Mutating a nanobody against a CYTH domain protein

A lone tyrosine sits among the many charged side chains of this site, a stretch of strands and loops on a CYTH domain-containing protein from the DPANN group. The binder is a 114-residue nanobody, numbered sequentially rather than by an antibody scheme. Every structure and binding verdict here is computed, not measured.

Target: MKEVEIKALLTEERYRYLKTLLPHKFRKVYEDNITTVKFRPHDVRVRYSDRVREVVLKDVDPTKVSRNELTIRLNTVDDCHKMIALLESVGLQQHPSWTTERADFVCEKDCHEYTLSLQHIPNFAYLLEAEIMTDEPHKHIPNLKKILSNLGCEPLDADQFKARINEYIAKYGR

Starting binder: QVQLVESGGGLVQAGGSLRLSCAASGSTSSIRRRGWYRQAPGKQRELVAAIYALGTIIYADSVKGRFTLSRDNAKNTVYLQMNSLKPEDTAVYYCNVKAFGYYWGQGTQVTVSS

Here is the predicted structure of the unmutated complex.
């Protein structure tokens, strides 16, 4: 059983409209504003929000088919800031941090549980994702696309999404 | 990573009850959804019940009113109370967690005899 997802890039106007609309159409099931600080050369991340406070090593060897993830929970946001300082002190270099403002909603269609995720990453992108866990990915891709298009969003596949996010970054990034 | 330990499966007569438990350990602070799926022989794995971080619970139509999902956040554990069991509830029951990825338990057999 695998996660199948379709994404759409949004304008700010569409995002703000959906932020108002989705809670009236669907049940909100998750909400968070997660700050991520990523380091190099090792993919170490410190993540924090009201719900999440952790340090994660994501990628011991990115060339392997299976990649390990080591996570340590931290108690407070202040502990996360101390961890960031510790990692810098031992020689890791910080990428610019980002925040993901996220709300998830359940959408039931044709006796299936679909999840919508409305996301805002300041200075980069506004996103809507539709997803489902299934053994039958081909059966659900049309429904995922239909859910997005019924919300006035242009559904994209993974390659189209990558191309569109790169174009979006070129327009709004520095 | 999240590790999942399931317990509580077994053999029960129709009309009986069982309680499944799933304890989570590891990176549990990022868990957004916890639940149960089941797979009968020759069938695809199907959702039974799920609880989301904000407390919303979803049930499959076939188990509504008979099964109750609950959680104990202090123990990082979810429970599936299965009442009024029917032979068609016979399956391997899998604990599932959504965080930044999906994690599965090993499965526990539930067998309901007529």

1. In CDR1, binder R32 rests on target Y30, close to the like charge of target R102. Is binding lost with R32Y? Prediction: No, it improves greatly. The tyrosine keeps the Y30 contact and adds packing and a hydrogen bond with target D104. Relief of charge repulsion probably helps too. This mutant becomes the running best.

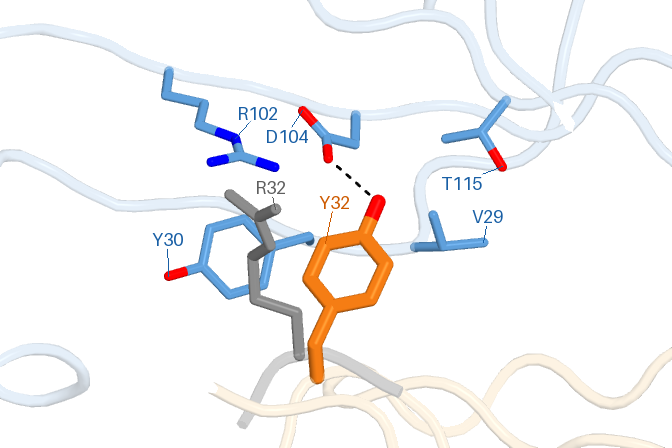
R32Y beside target Y30, R102 and D104, with the old side chain gray, the new one orange and target residues blue. The close-ups each come from a single predicted structure, whose polar contacts are dashed; only those that persist from model to model count as bonds in the text.

2. Binder Y32 engages target Y30 and D104, while A53 in CDR2 grazes target V29, Y30 and R51. Would Y32R with A53E help or hurt the interaction? Prediction: Hurt, badly. E53 forms a salt bridge with target R51, but the D104 bond and CDR2's hydrogen bonds to the target backbone disappear. Renewed repulsion from target R102 may contribute.

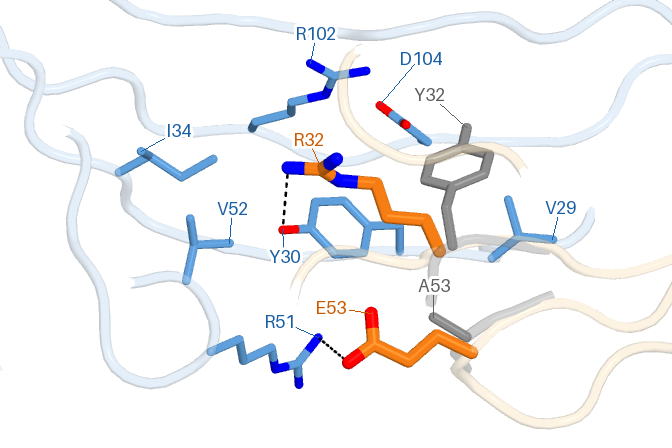
Y32R and A53E with target Y30, R51, R102 and D104.

3. Binder R33, in CDR1, forms a salt bridge with target E113. What does R33H do to binding? Prediction: It weakens binding sharply. The mutant cannot be placed reliably on the target. Histidine, shorter and mostly neutral, is presumably a poor substitute in that ion pair.

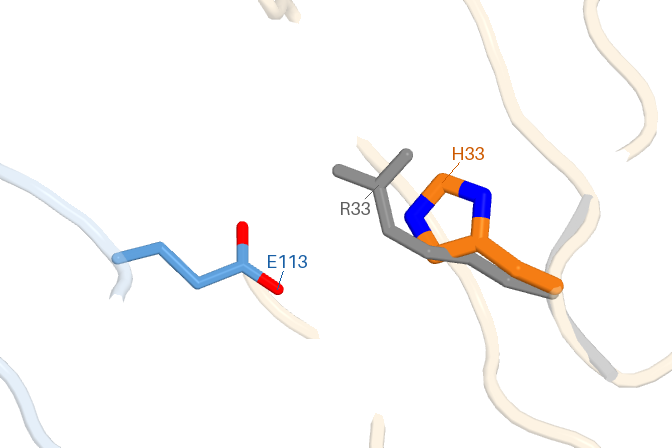
R33H overlaid on the running best's pose, with target E113.

4. Binder S29, in CDR1, hydrogen-bonds to target R53, and binder A53 lies at the fringe of target V29, Y30 and R51. Is S29F with A53Y likely to strengthen binding? Prediction: No, it probably weakens it greatly. No dependable arrangement emerges. Two large rings may crowd this area, though neither can be blamed alone.

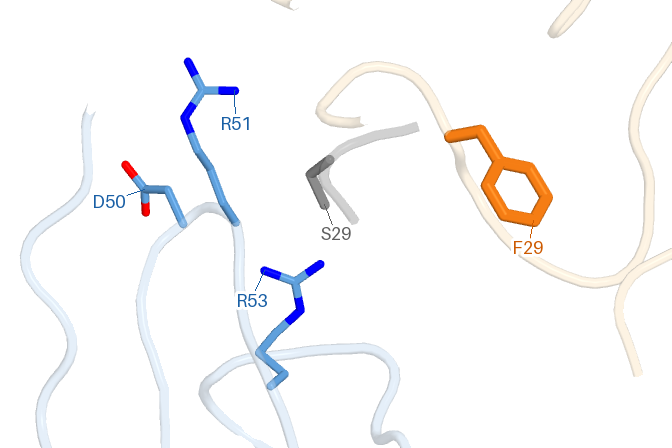
S29F overlaid on the running best's pose, near target D50, R51 and R53.

5. Binder R33 pairs its charge with target E113. What happens to affinity when R33I is introduced? Prediction: Affinity falls. The binder docks differently, and I33 finds no lasting partner, plausibly because a hydrocarbon offers a carboxylate neither charge nor a hydrogen bond.

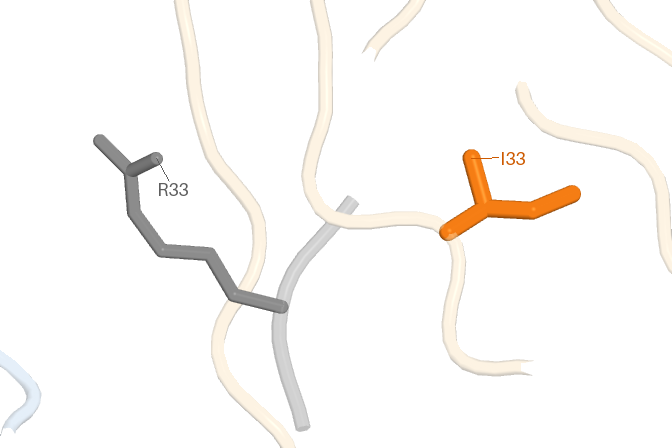
R33I with the old binder overlaid on the mutant's pose and no target residue near enough to draw.

6. In CDR3, binder F100 leans on target R73, while Y102 contacts target M133 and hydrogen-bonds to target E3. Gain, loss or no change from F100G with Y102H? Prediction: Gain. H102 preserves the tyrosine's contacts, and G100 makes no stable ones, so the contacts leave the improvement unexplained. Both mutations join the running best.

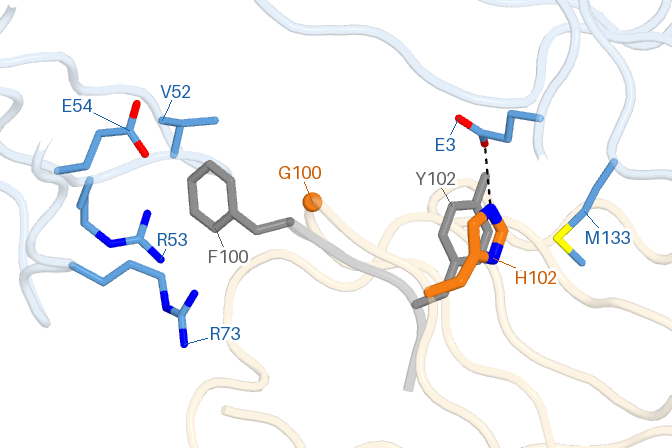
F100G and Y102H with target E3, R73 and M133.

7. Binder S29 now only brushes target R51 and R53. Is binding lost with S29Y? Prediction: No, it is roughly preserved. The ring lies against target V52, R53 and R73 and hydrogen-bonds to the R53 backbone, but binder R33 and Y52 let go of target E113. These changes may cancel out, and the running best stays.

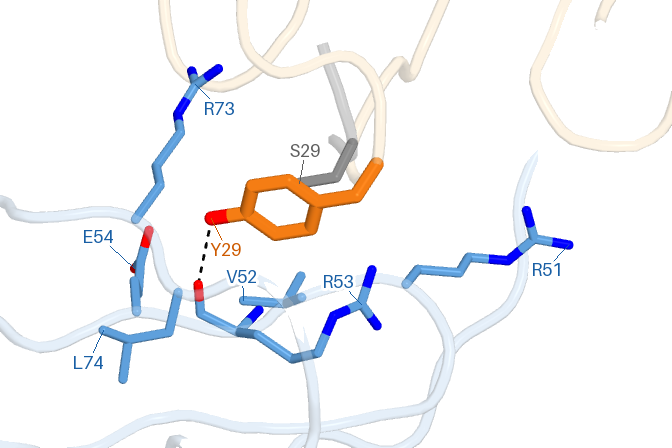
S29Y among target V52, R53 and R73.

8. Binder S29 skims target R51 and R53; T56, in CDR2, touches target R27 and V29 and hydrogen-bonds to the target K28 backbone. Would S29Y with T56V help or hurt? Prediction: Neither, really. Y29 rests on target R53, while V56 retains only target V29. Added packing may offset the lost contacts, and neither mutation is kept.

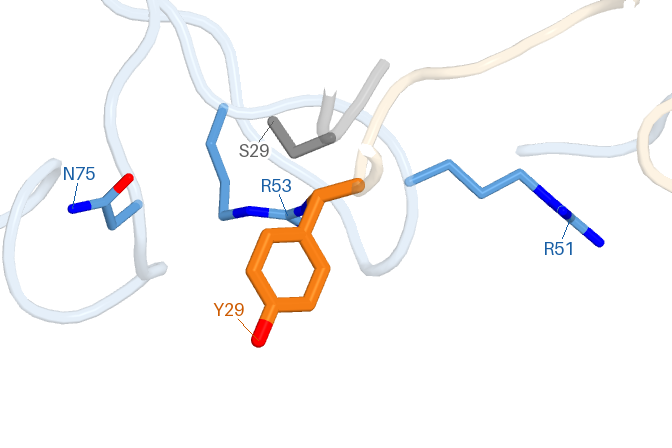
S29Y near target R51, R53 and N75.

9. Binder T56 bonds to the target K28 backbone, and H102 to target E3. What does T56L with H102M do to binding? Prediction: It weakens binding severely. L56 still meets target R27 and V29, and M102 meets target M133, but both hydrogen bonds vanish, as do the bonds from binder R33 and Y52 to target E113. The combined polar losses are a likely cause.

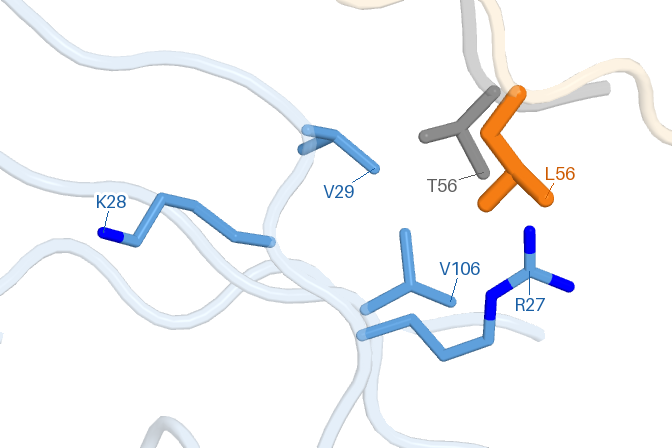
T56L with target R27, K28, V29 and V106.

10. Binder T56 sits against target R27 and V29 while bonding to the backbone between them. Is T56V alone likely to strengthen binding? Prediction: No, it is probably neutral. Valine has threonine's shape and keeps the packing, which suggests that this hydrogen bond is dispensable. The running best retains T56.

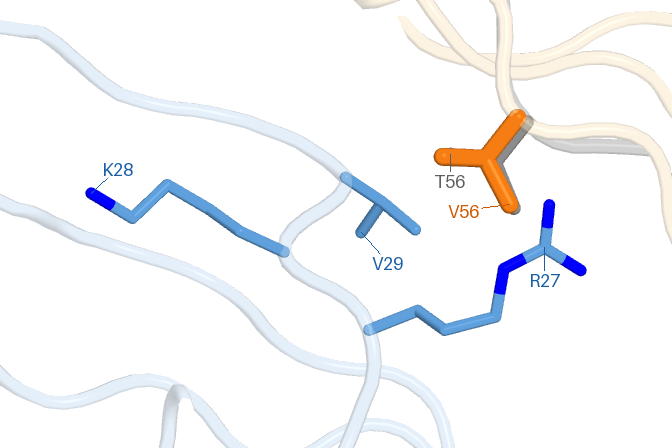
T56V beside target R27, K28 and V29.

11. Binder Y52, in CDR2, covers target V29, V106 and E113 and hydrogen-bonds to the last. What happens to affinity with Y52H? Prediction: Affinity falls. Histidine keeps the bond and the V29 contact but no longer packs against V106 or E113, so the larger ring's coverage seems to matter.

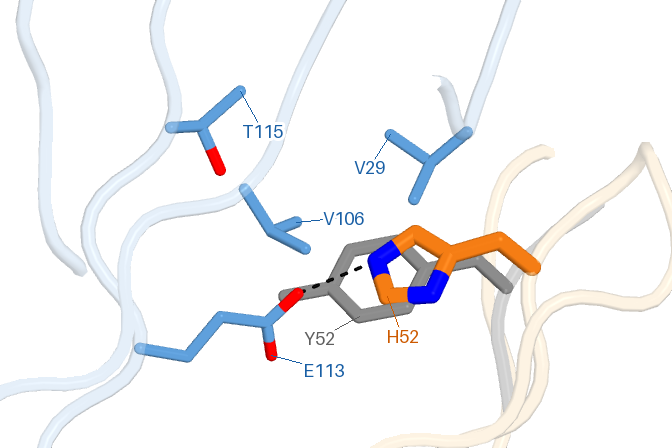
Y52H with target V29, V106, E113 and T115.

12. Binder Y32 holds target Y30 and D104, whereas G100 has no regular partner. Gain, loss or no change from Y32R with G100F? Prediction: A large loss. F100 reaches target R47, but R32 gives up target D104 and again approaches target R102. Both mutations reverse earlier changes, and the first mutant suggests that the arginine bears much of the cost.

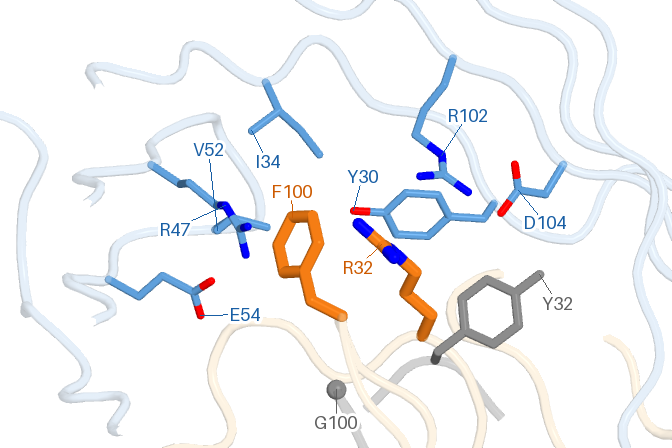
Y32R and G100F with target Y30, R47, R102 and D104.

13. Binder R33 is salt-bridged to target E113, and H102 contacts target E3 and M133. Is binding lost with R33T and H102Y? Prediction: No, it stays about level. The binder shifts, with T33 hydrogen-bonding to E113 and Y102 to target R73 and the M133 backbone. Binder Y32 loses its partners, perhaps offset by Q1 reaching target R53 and R73. The pair is not carried forward.

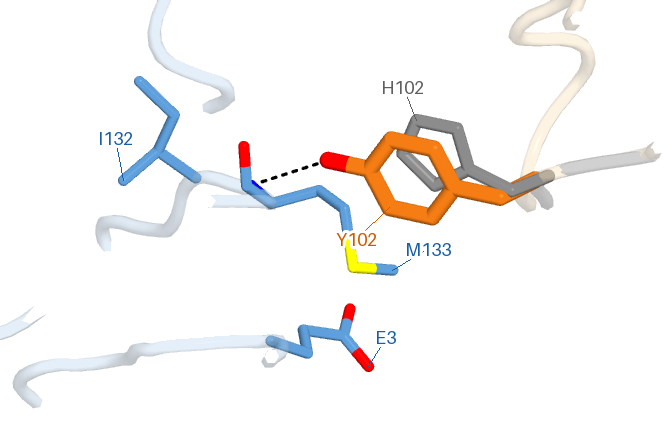
H102Y near target E3, I132 and M133, with the old binder overlaid on the mutant's pose.

14. Binder L54, in CDR2, lies along target K28, V29 and Y30, with a backbone-to-backbone hydrogen bond to V29. Would L54F help or hurt? Prediction: Hurt. The ring also reaches target E31 and R51, yet the V29 bond goes, along with those from binder T56 and I57 to target K28 and R27. Extra bulk may pry the loop away.

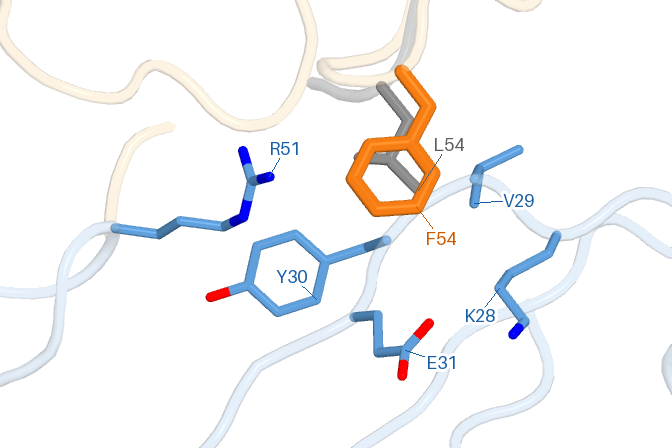
L54F with target K28, V29, Y30, E31 and R51.

15. Binder R33 pairs with target E113, and T56 lies along target R27 to V29. What does R33D with T56E do to binding? Prediction: It weakens binding drastically. No trustworthy complex results. Aspartate would probably repel E113, though its effect cannot be separated from that of T56E.

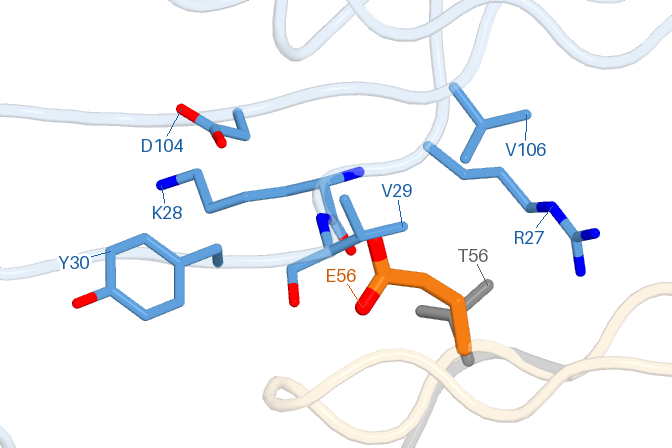
T56E overlaid on the running best's pose, near target R27, K28 and V29.

16. Binder R33 bridges to target E113, and A53 rests against target Y30. Is R33I with A53M likely to strengthen binding? Prediction: No, much weaker binding is expected. The binder's placement becomes uncertain. R33I is already unfavorable alone, and methionine may add crowding near Y30.

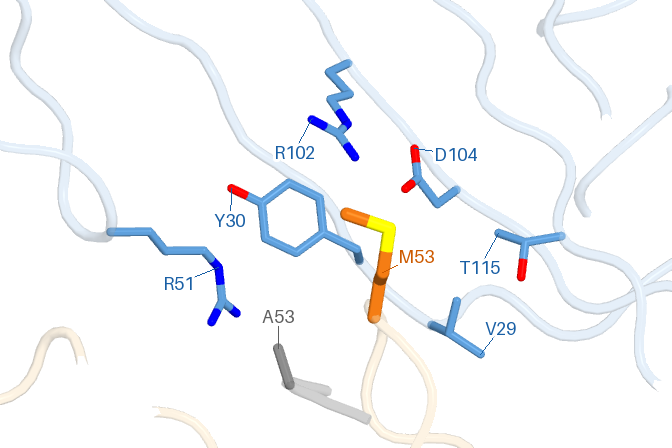
A53M overlaid on the running best's pose, near target V29, Y30 and R51.

17. In CDR1, binder S29 scarcely reaches target R51 and R53, and R34 has no consistent target contact. What happens to affinity when S29Y and R34M are introduced? Prediction: Affinity rises. Y29 nestles against target R51, V52, R53 and N75 and hydrogen-bonds to the target backbone at R53 and L74. M34 has no steady partner either. Since S29Y alone is neutral, methionine may act indirectly, perhaps by helping the loop seat the ring. Both enter the running best.

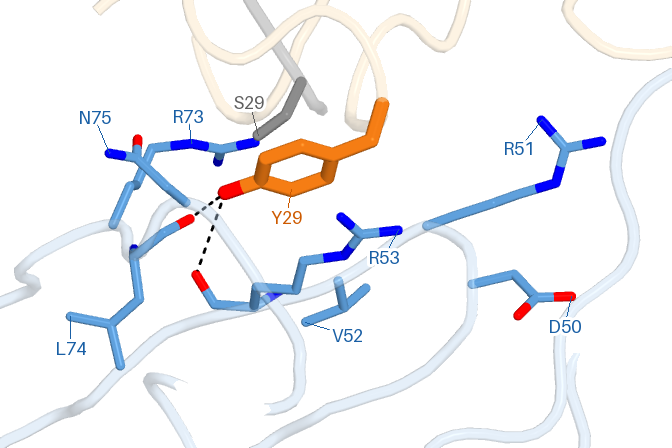
S29Y among target R51, V52, R53, L74 and N75.

18. Binder Y29 hydrogen-bonds to the target backbone at R53 and L74, and Y32 to target D104. Gain, loss or no change from Y29L with Y32F? Prediction: A heavy loss. The mutant finds no convincing fit. Both hydroxyls are gone, as is one ring, which suggests that hydrophobic bulk is insufficient at one or both positions.

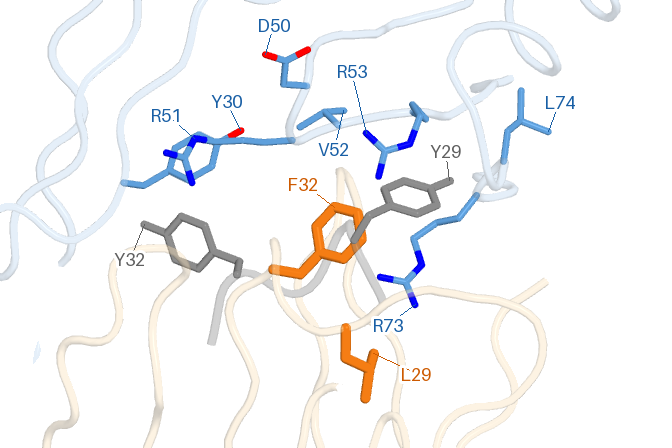
Y29L and Y32F with target Y30, R51, R53 and L74.

The best design overall is mutant 17, carrying S29Y, R32Y, R34M, F100G and Y102H. It is predicted to bind far better than the starting nanobody, through a confidently modelled interface.

Final binder: QVQLVESGGGLVQAGGSLRLSCAASGSTYSIYRMGWYRQAPGKQRELVAAIYALGTIIYADSVKGRFTLSRDNAKNTVYLQMNSLKPEDTAVYYCNVKAGGHYWGQGTQVTVSS

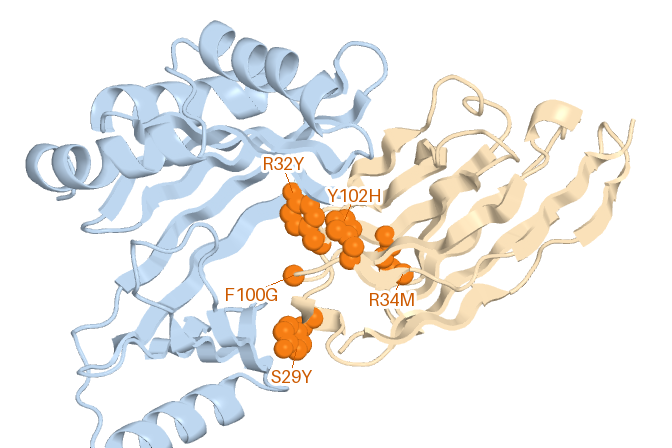
The final complex, with the target pale blue, the binder pale orange and side chains that differ from the start as orange spheres.

What does this target want from a binder? The predictions favor side chains that both pack and hydrogen-bond: tyrosine at binder position 32 for target Y30 and D104, at 52 for target V29 and E113, and at 29, accompanied by binder M34, for the target backbone at R53 and L74. They favor arginine at binder position 33 opposite target E113, although threonine is tolerated alongside H102Y in a shifted pose.

In CDR2, they favor binder L54 along the target backbone, with threonine or valine at 56. In CDR3, they favor G100 with H102. Binder K98, pairing with target E3 and E131, and framework Y37 and W104, covering target M1 and M133, also support the modelled interface but are never varied.

The predictions argue against a positive charge at binder position 32, histidine or isoleucine at 33, a smaller ring at 52 and phenylalanine at 54. Larger side chains at binder position 53 and aspartate at 33 also look risky, though they appear only in paired mutations.